# Antibody replacements against ribosomal protein uS9

An arginine on a loop of the target, small ribosomal subunit protein uS9, marked the site studied here, beside strands bearing aromatic and polar side chains. The binder was an antibody Fv. All structures and effects on binding were computed, not measured.

Target: METIINAVGRRKAAVARVYLFKAVSSTPSILINGRNLDQYFPIKELAAKVTDPINTVETGKNYDVKITVNGGGLKGQAEAIRMGISRALVKANADDRKPLKEKKFLTRDAREVERKKFGKRKARRSTQFSKR

Starting design: VH: QVQLVQSGAEVKKPGASVKVSCKASGYIASGDAINWVRQAPGQGLEWMGDIGFGNGNTQYDKKFQGRVTMTRDTSISTAYMELSRLRSDDTAVYYCARIHLGDSPFDSMDVWGQGTTVTVSS VL: DIQMTQSPSFLSASVGDRVTITCRASQGIYEAVAWYQQKPEKAPKRLIYAADTLESGVPSRFSGSGSGTEFTLTISSLQPEDFATYYCQQDFTAPYTFGQGTKLEIK

Modelled complex:
């Protein structure tokens, strides 16, 4: 029995739960809310966001991927999925962290990253006290 | 708690179309899907297809491709299944059922409608 | 398409008996099996999902097991209200095919 690896990705109101299964065929599948990738995201730009983390790492081709996504619009959902896949790949293989982090696939949102940097030492101290 | 309530029984002649409605009481998430499953008299369950409730994305079993159309109206929380060019062997009970996504990697049906009997006879 | 072969098609048993129904998938589907109970003239009711997870409100005498291609539904001590038809379903990928059903008759 093989362990199902899962992770959550978020972007605005979108929440994506990603599950990795060891691939059983030479052509691994991606299923989103029960649909094939091109069926769920017919717009190529959005579909590419889903495949980007898989194509960034050598191990990405080893998994069938099932995704459940809820909330937000299609663009937000694609970005939540990208983050969720990236986090799941890192759970499966820690060596994948560096290439995925360099592409910024492991973080939610550029605006949220900028807010975290705002007022460096004082914002960090304030955030730590609030985040209890 | 979600309940699915379906439209009433239909009697149709061969060659006609039927449109069955499925109204949800309570919340249906945008990622949920409404499935359609039929059961001919004395027979087993047959999956026909489904529709993603938020985006209207459909998938159909090959057997029904070209004869079935699934739609939904999110403003009234209602899904529809229309089957055209009816034959006598389309006589069945038609069920709608929800796949609730977000908590499981798998697509089982947690809530079922009461069923709609469609009789096709000349 | 993934075929689900269910056995037996018909089963007669006494109150208190242990009953086992099996379902075989034509290819590996991990734990993507659900079990449904259908009483005459009623809609199906989900009993078990993810192969072994019992639905809330379902009696503990029902249990599921299996992974890959072989799956079972077990009723540990059959009760009179368990008269029904039981279906397995693969729910990994569409089309979400059902087994042909097992009609359980209680003496």
């Amino acid at each position: 029995m093989e362990t199902i690896i899962n992770a959550v990705g978020r972007r605005k109101a979108a929440v994506a739960r990603v599950y990795l299964f060891k691939a059983v065929s030479s052509t691994p599948s991606i299923l989103i809310n029960g649909r094939n990738l091109d069926q769920y995201f017919p717009i190529k730009e959005l579909a590419a966001k889903v495949t980007d983390p898989i194509n960034t790492v050598e191990t990405g081709k080893n998994y069938d991927v099932k995704i459940t996504v809820n909330g937000g619009g299609l663009k937000g959902q694609a970005e939540a999925i990208r983050m969720g896949i990236s986090r799941a790949l890192v759970k499966a293989n820690a060596d994948d962290r560096k290439p995925l982090k360099e592409k910024k696939f492991l973080t939610r949102d550029a605006r949220e990253v900028e807010r975290k940097k705002f007022g460096k030492r004082k914002a960090r101290r304030s955030t730590q006290f609030s985040k209890r | 708690q979600v309940q699915l309530v379906q439209s009433g029984a239909e009697v149709k002649k061969p060659g006609a179309s039927v449109k069955v409605s499925c109204k949800a009481s309570g919340y249906i998430a945008s990622g949920d899907a409404i499935n359609w499953v039929r059961q001919a008299p004395g027979q087993g369950l047959e999956w026909m297809g489904d529709i993603g409730f938020g985006n209207g994305n459909t998938q159909y079993d090959k057997k029904f491709q070209g004869r079935v159309t699934m739609t939904r109206d999110t403003s009234i929380s209602t899904a529809y299944m229309e089957l055209s060019r009816l034959r006598s062997d389309d006589t069945a009970v038609y069920y709608c059922a929800r796949i609730h996504l977000g908590d499981s990697p798998f697509d089982s049906m947690d809530v079922w409608g009461q069923g709609t009997t469609v009789t096709v006879s000349s | 398409d993934i075929q689900m072969t269910q056995s037996p098609s018909f089963l007669s048993a006494s109150v208190g008996d242990r009953v086992t129904i099996t379902c075989r998938a034509s290819q590996g589907i991990y734990e993507a099996v659900a079990w449904y109970q259908q009483k005459p003239e009623k809609a199906p009711k989900r009993l078990i999902y993810a192969a072994d997870t019992l639905e809330s409100g379902v009696p503990s005498r029902f249990s599921g097991s299996g992974s890959g291609t072989e799956f079972t539904l077990t009723i540990s001590s059959l009760q009179p209200e368990d008269f029904a038809t039981y279906y397995c379903q693969q729910d990994f990928t569409a089309p979400y095919t059902f087994g042909q059903g097992t009609k359980l008759e209680i003496k």

Numbering is sequential along each chain. Binder residues are labelled heavy or light, and all others are the target's. Each trial altered the best design so far, called the parent.

## Heavy Phe106Val + light Phe92Glu

Both phenylalanines rested against target Phe21, and light Phe92 also contacted Lys66. Predicted binding with these replacements worsened sharply. The variant could not be placed reliably on the target. Losing aromatic cover over Phe21 was a plausible cause, though neither replacement was isolated.

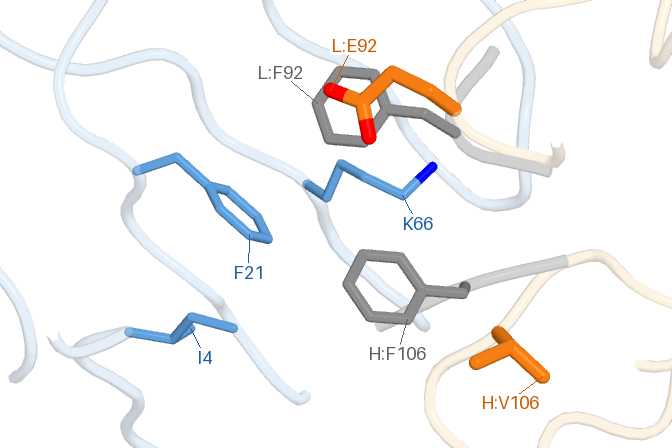
Light Phe92Glu + heavy Phe106Val laid onto the parent's pose, with old side chains gray, new ones orange, and target Ile4, Phe21 and Lys66 blue. Throughout, dashed lines are the polar contacts of just the one model drawn; the discussion ignores those that don't recur across predictions.

## Heavy Gly31Asn + heavy Leu101Tyr

The heavy Gly31 backbone hydrogen-bonded to Asn70, while heavy Leu101 lay against Asn33 and Thr68. The variant showed far better predicted binding and became the parent.

Heavy Asn31 packed against Asn70, and heavy Tyr101 added Gly34 to the leucine's contacts. Nearby, heavy Gly102 and heavy Pro105 gained backbone hydrogen bonds to Thr68 and Lys66 respectively, and heavy Asp103 reached Arg17, although heavy Ser30 lost a bond to Asn70. The larger side chains may together have seated the loops more closely.

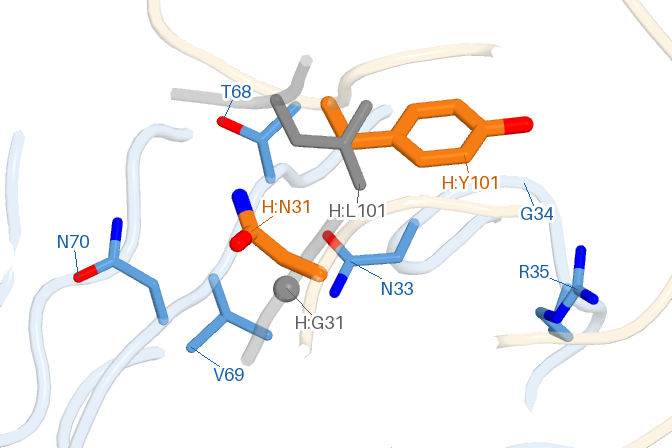
Heavy Leu101Tyr + heavy Gly31Asn with target Asn33, Gly34, Thr68 and Asn70.

## Heavy Tyr101Phe + light Tyr96Leu

Heavy Tyr101 covered Asn33, Gly34 and Thr68, and light Tyr96 grazed Gly34. This variant was expected to bind less avidly than the parent. Heavy Phe101 kept the same neighbours, but light Leu96 made no lasting contact and heavy Asp103 left Arg17. This polar patch may have suited tyrosine at one or both positions.

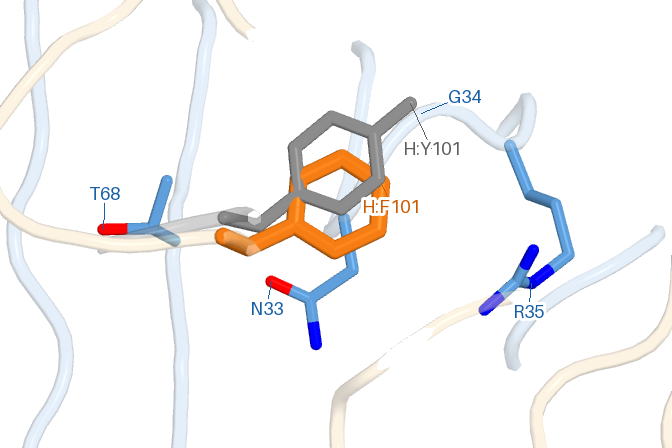
Heavy Tyr101Phe with target Asn33, Gly34, Arg35 and Thr68.

## Heavy Asn57Gly + light Phe92Leu

Heavy Asn57 hydrogen-bonded to Arg35 and the Gln39 backbone, while light Phe92 lay against Phe21 and Lys66. Compared with the parent, the pair was predicted to reduce affinity. Heavy Gly57 kept only the backbone bond to Arg35, light Leu92 merely brushed Leu31, and heavy Phe106 lost Ile4. Either the missing bonds or the thinner packing could have been responsible.

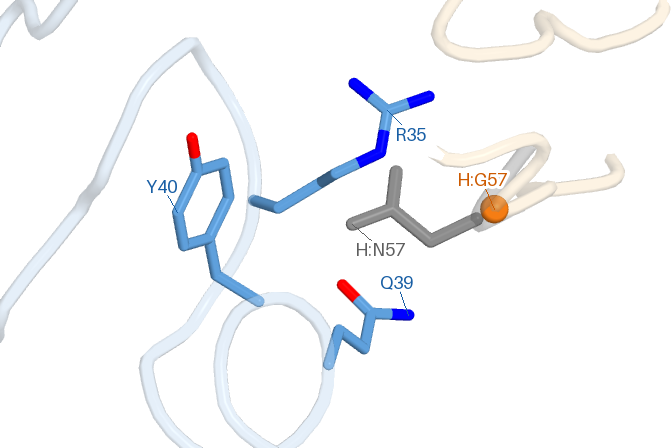
Heavy Asn57Gly with target Arg35, Gln39 and Tyr40.

## Heavy Ala33Ser + heavy Gly52Leu

Both original residues only skimmed Arg35. Their replacement tended to leave predicted binding alone, and the parent stayed. Heavy Ser33 had no stable contact, while heavy Leu52 packed against Asn33, Arg35 and Tyr40. The contacts did not explain why this extra packing brought no net gain.

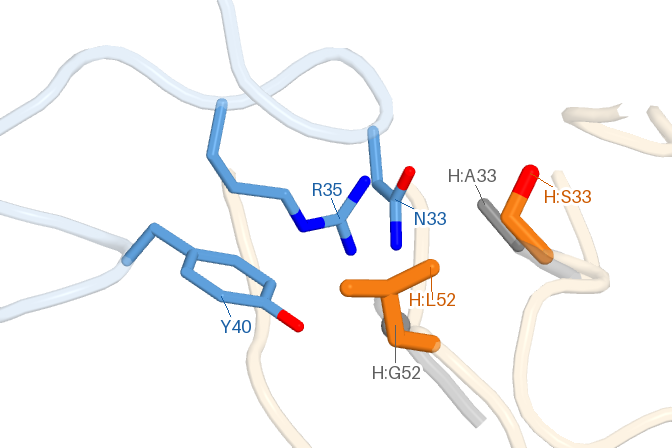
Heavy Gly52Leu + heavy Ala33Ser with target Asn33, Arg35 and Tyr40.

## Heavy Phe106Arg + light Tyr30Phe

Heavy Phe106 sat against Ile4 and Phe21. Light Tyr30 touched Phe21 and Val24 and hydrogen-bonded to Asp64 and the Lys22 backbone. Modelled binding with the pair worsened greatly, and no dependable pose emerged. Placing a charge on a hydrophobic patch, removing a hydrogen-bonding hydroxyl, or both may have been to blame.

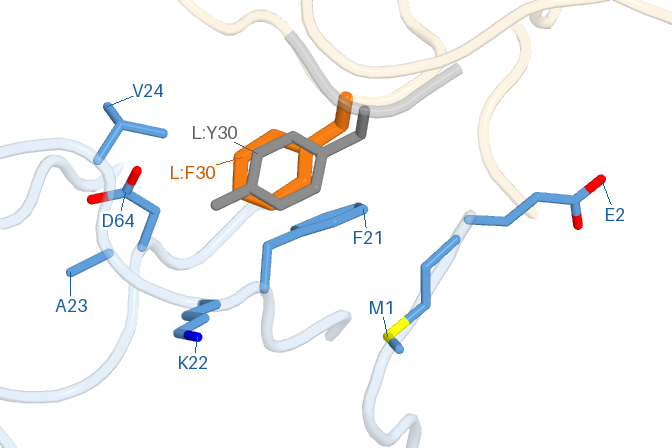
Light Tyr30Phe with target Phe21, Lys22, Val24 and Asp64.

## Heavy Asp50Glu + heavy Asn57Tyr

Heavy Asp50 formed a salt bridge with Arg35, which heavy Asn57 also bonded, along with the Gln39 backbone. The variant showed far poorer predicted binding, and its placement was uncertain. Glutamate kept the charge, so its extra length or the tyrosine's bulk may have spoiled the fit around Arg35.

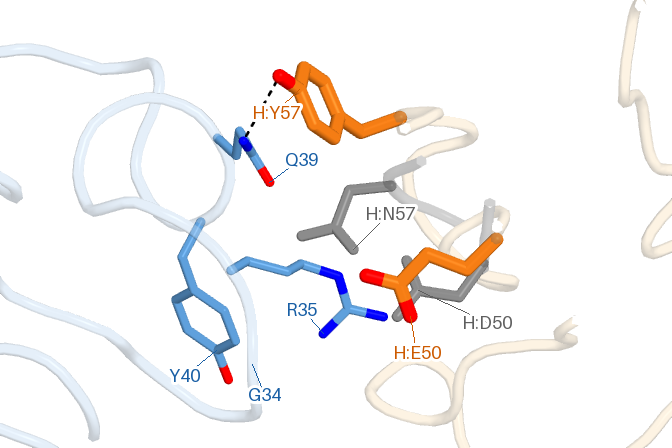
Heavy Asn57Tyr + heavy Asp50Glu with target Gly34, Arg35, Gln39 and Tyr40.

## Heavy Asp107Asn

Heavy Asp107 had paired with Lys66 in the starting design but only grazed Thr68 in the parent. With asparagine, the binder was expected to bind more avidly, and it became the parent. The contacts were unchanged and offered no explanation. Possibly a neutral amide cost less to shield from water than an unpaired charge.

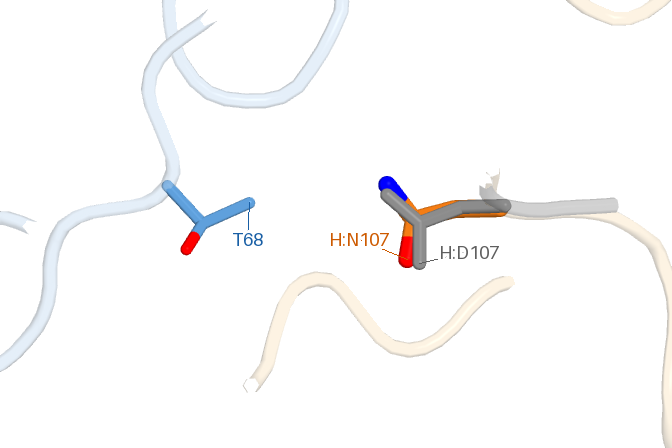
Heavy Asp107Asn with target Thr68.

## Heavy Phe106Gln

The heavy Phe106 ring lay against Ile4 and Phe21. Glutamine, compared with the parent, was predicted to reduce affinity severely, and the complex had no trustworthy arrangement. This single replacement suggested that the patch needed a large nonpolar partner, consistent with the valine and arginine variants.

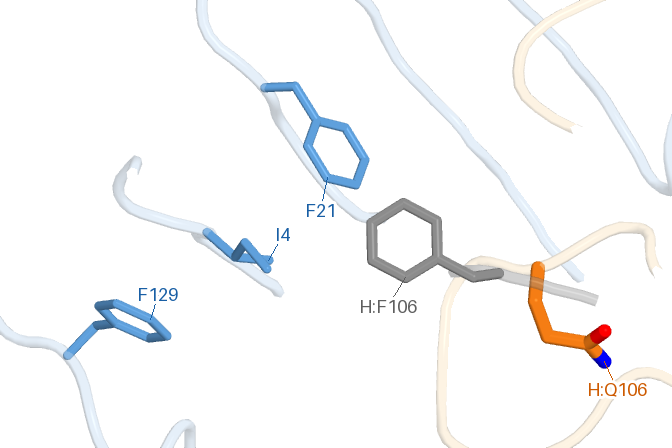
Heavy Phe106Gln with target Ile4, Phe21 and Phe129.

## Light Gly28Pro

Light Gly28 made glancing contact with Val24. Proline tended to leave modelled binding as it was and was not kept. The contact remained marginal, so this edge of the site apparently tolerated a stiffer backbone.

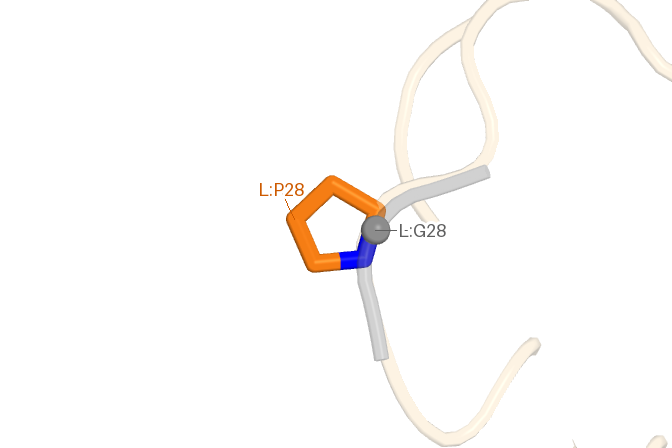
Light Gly28Pro, with no target residue near enough to draw.

## Light Tyr49Arg

Light Tyr49, a framework residue, had no persistent target contact. Predicted binding with arginine held, and the parent was retained. The new charge found no steady partner either, which probably explained its small effect.

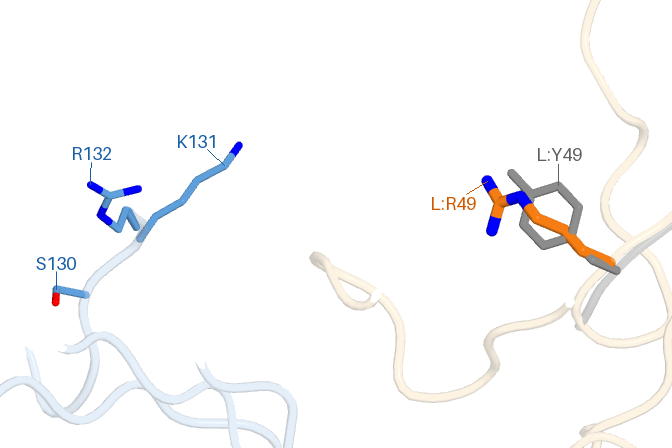
Light Tyr49Arg with target Ser130, Lys131 and Arg132.

## Heavy Asp50Gln

Heavy Asp50 supplied the salt bridge to Arg35. The glutamine variant showed much poorer computed binding. Heavy Gln50 touched Arg35 and bonded to the Gly34 backbone, but the charge pair was gone. Heavy Asn57 lost its backbone bond to Arg35, and heavy Gln59 switched its bond from Gly34 to Asn36. Neutral contacts apparently could not substitute for a well-placed carboxylate.

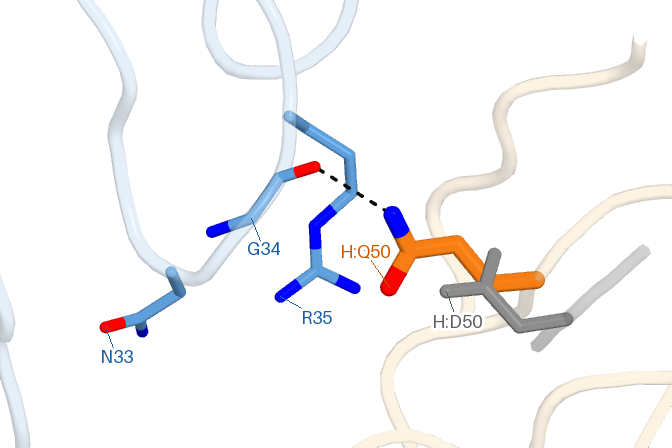
Heavy Asp50Gln with target Asn33, Gly34 and Arg35.

## Heavy Asn57Gly + heavy Gly102Leu

Heavy Asn57 held Arg35 through backbone and side chain, and the heavy Gly102 backbone bonded to Thr68. The variant was expected to bind about as avidly as the parent and was not carried forward.

Both backbone bonds survived, perhaps explaining the tolerance. Light Tyr30 exchanged its Val24 contact and Asp64 bond for packing against Ile4, and light Phe92 regained Phe21. The result hinted that light Phe92Leu had been the costlier half of the earlier pairing with heavy Asn57Gly.

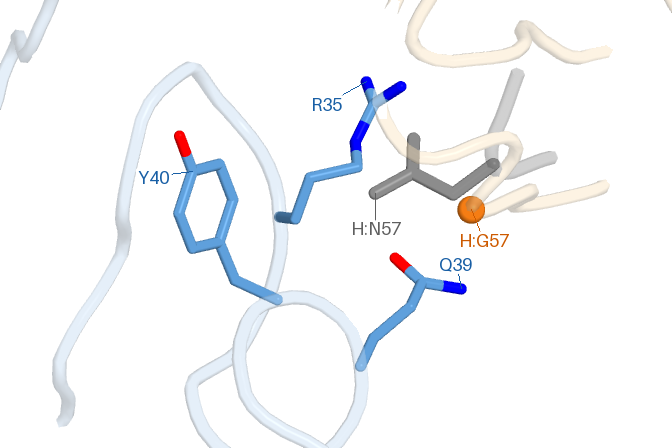
Heavy Asn57Gly with target Arg35, Gln39 and Tyr40.

## Heavy Asn57Ile + light Phe92Trp

Heavy Asn57 engaged Arg35, while light Phe92 met Lys66 through packing and a backbone hydrogen bond. The pair was predicted to enhance affinity over the parent and was carried forward.

Both backbone bonds remained, and light Trp92 spread across Phe21, Leu31, Asp64 and Lys66. The broader ring plausibly covered the strands more fully, although its contribution was not separated from that of heavy Ile57.

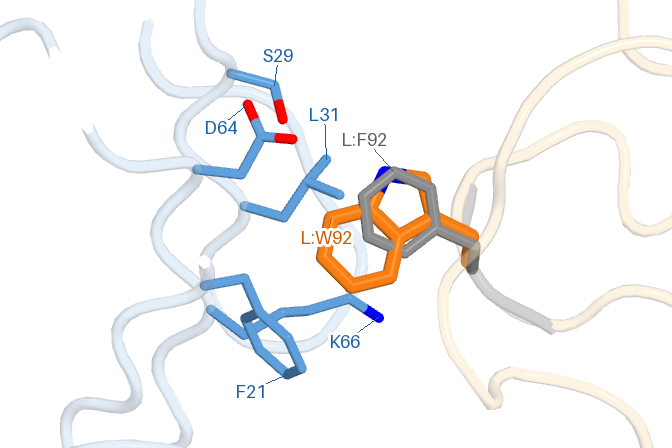
Light Phe92Trp with target Phe21, Ser29, Leu31, Asp64 and Lys66.

## Heavy Ile34Met

Heavy Ile34 made no regular contact with the target. Methionine tended to leave predicted binding unchanged and was not kept. It formed no lasting contact either, so this hydrophobic exchange probably mattered little to the interface.

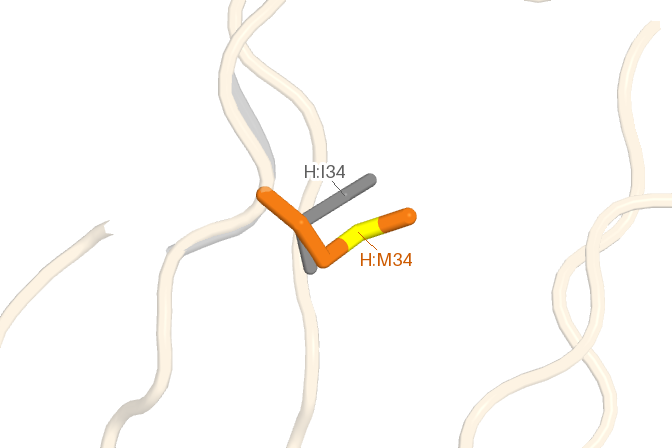
Heavy Ile34Met, with no target residue near enough to draw.

## Heavy Gly31Asn + Asn57Ile + Leu101Tyr + Asp107Asn + light Phe92Trp

The best design overall carried these replacements. It had a confidently modelled interface and was predicted to bind far better than the starting design.

Final design: VH: QVQLVQSGAEVKKPGASVKVSCKASGYIASNDAINWVRQAPGQGLEWMGDIGFGNGITQYDKKFQGRVTMTRDTSISTAYMELSRLRSDDTAVYYCARIHYGDSPFNSMDVWGQGTTVTVSS VL: DIQMTQSPSFLSASVGDRVTITCRASQGIYEAVAWYQQKPEKAPKRLIYAADTLESGVPSRFSGSGSGTEFTLTISSLQPEDFATYYCQQDWTAPYTFGQGTKLEIK

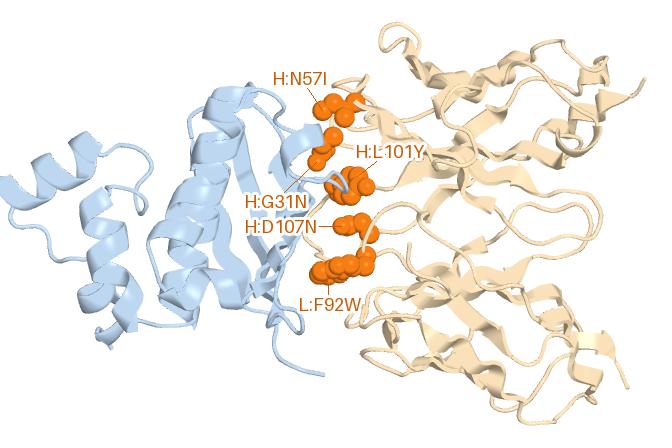
The whole final complex, with the target pale blue, the binder pale orange and side chains differing from the start as orange spheres.

## What the predictions favored

At target Arg35, the predictions favored a short acidic side chain, heavy Asp50. Heavy position 57 was more permissive, since asparagine, glycine and isoleucine all supplied its backbone bond.

Around target Phe21, they favored aromatic rings: heavy Phe106, light Tyr30 and light Trp92, the last tested only alongside heavy Ile57. Across Asn33, Gly34, Thr68 and Asn70, they favored heavy Tyr101 with heavy Asn31, side chains able both to pack and to hydrogen-bond. Neutral asparagine was preferred at heavy 107 once the aspartate there lacked a salt bridge.

The clearest things to avoid were removing the charge at heavy 50 and placing a polar side chain at heavy 106. Paired replacements also argued, less directly, against a smaller or acidic residue at light 92, removing the hydroxyls of interface tyrosines, and combining heavy Glu50 with heavy Tyr57.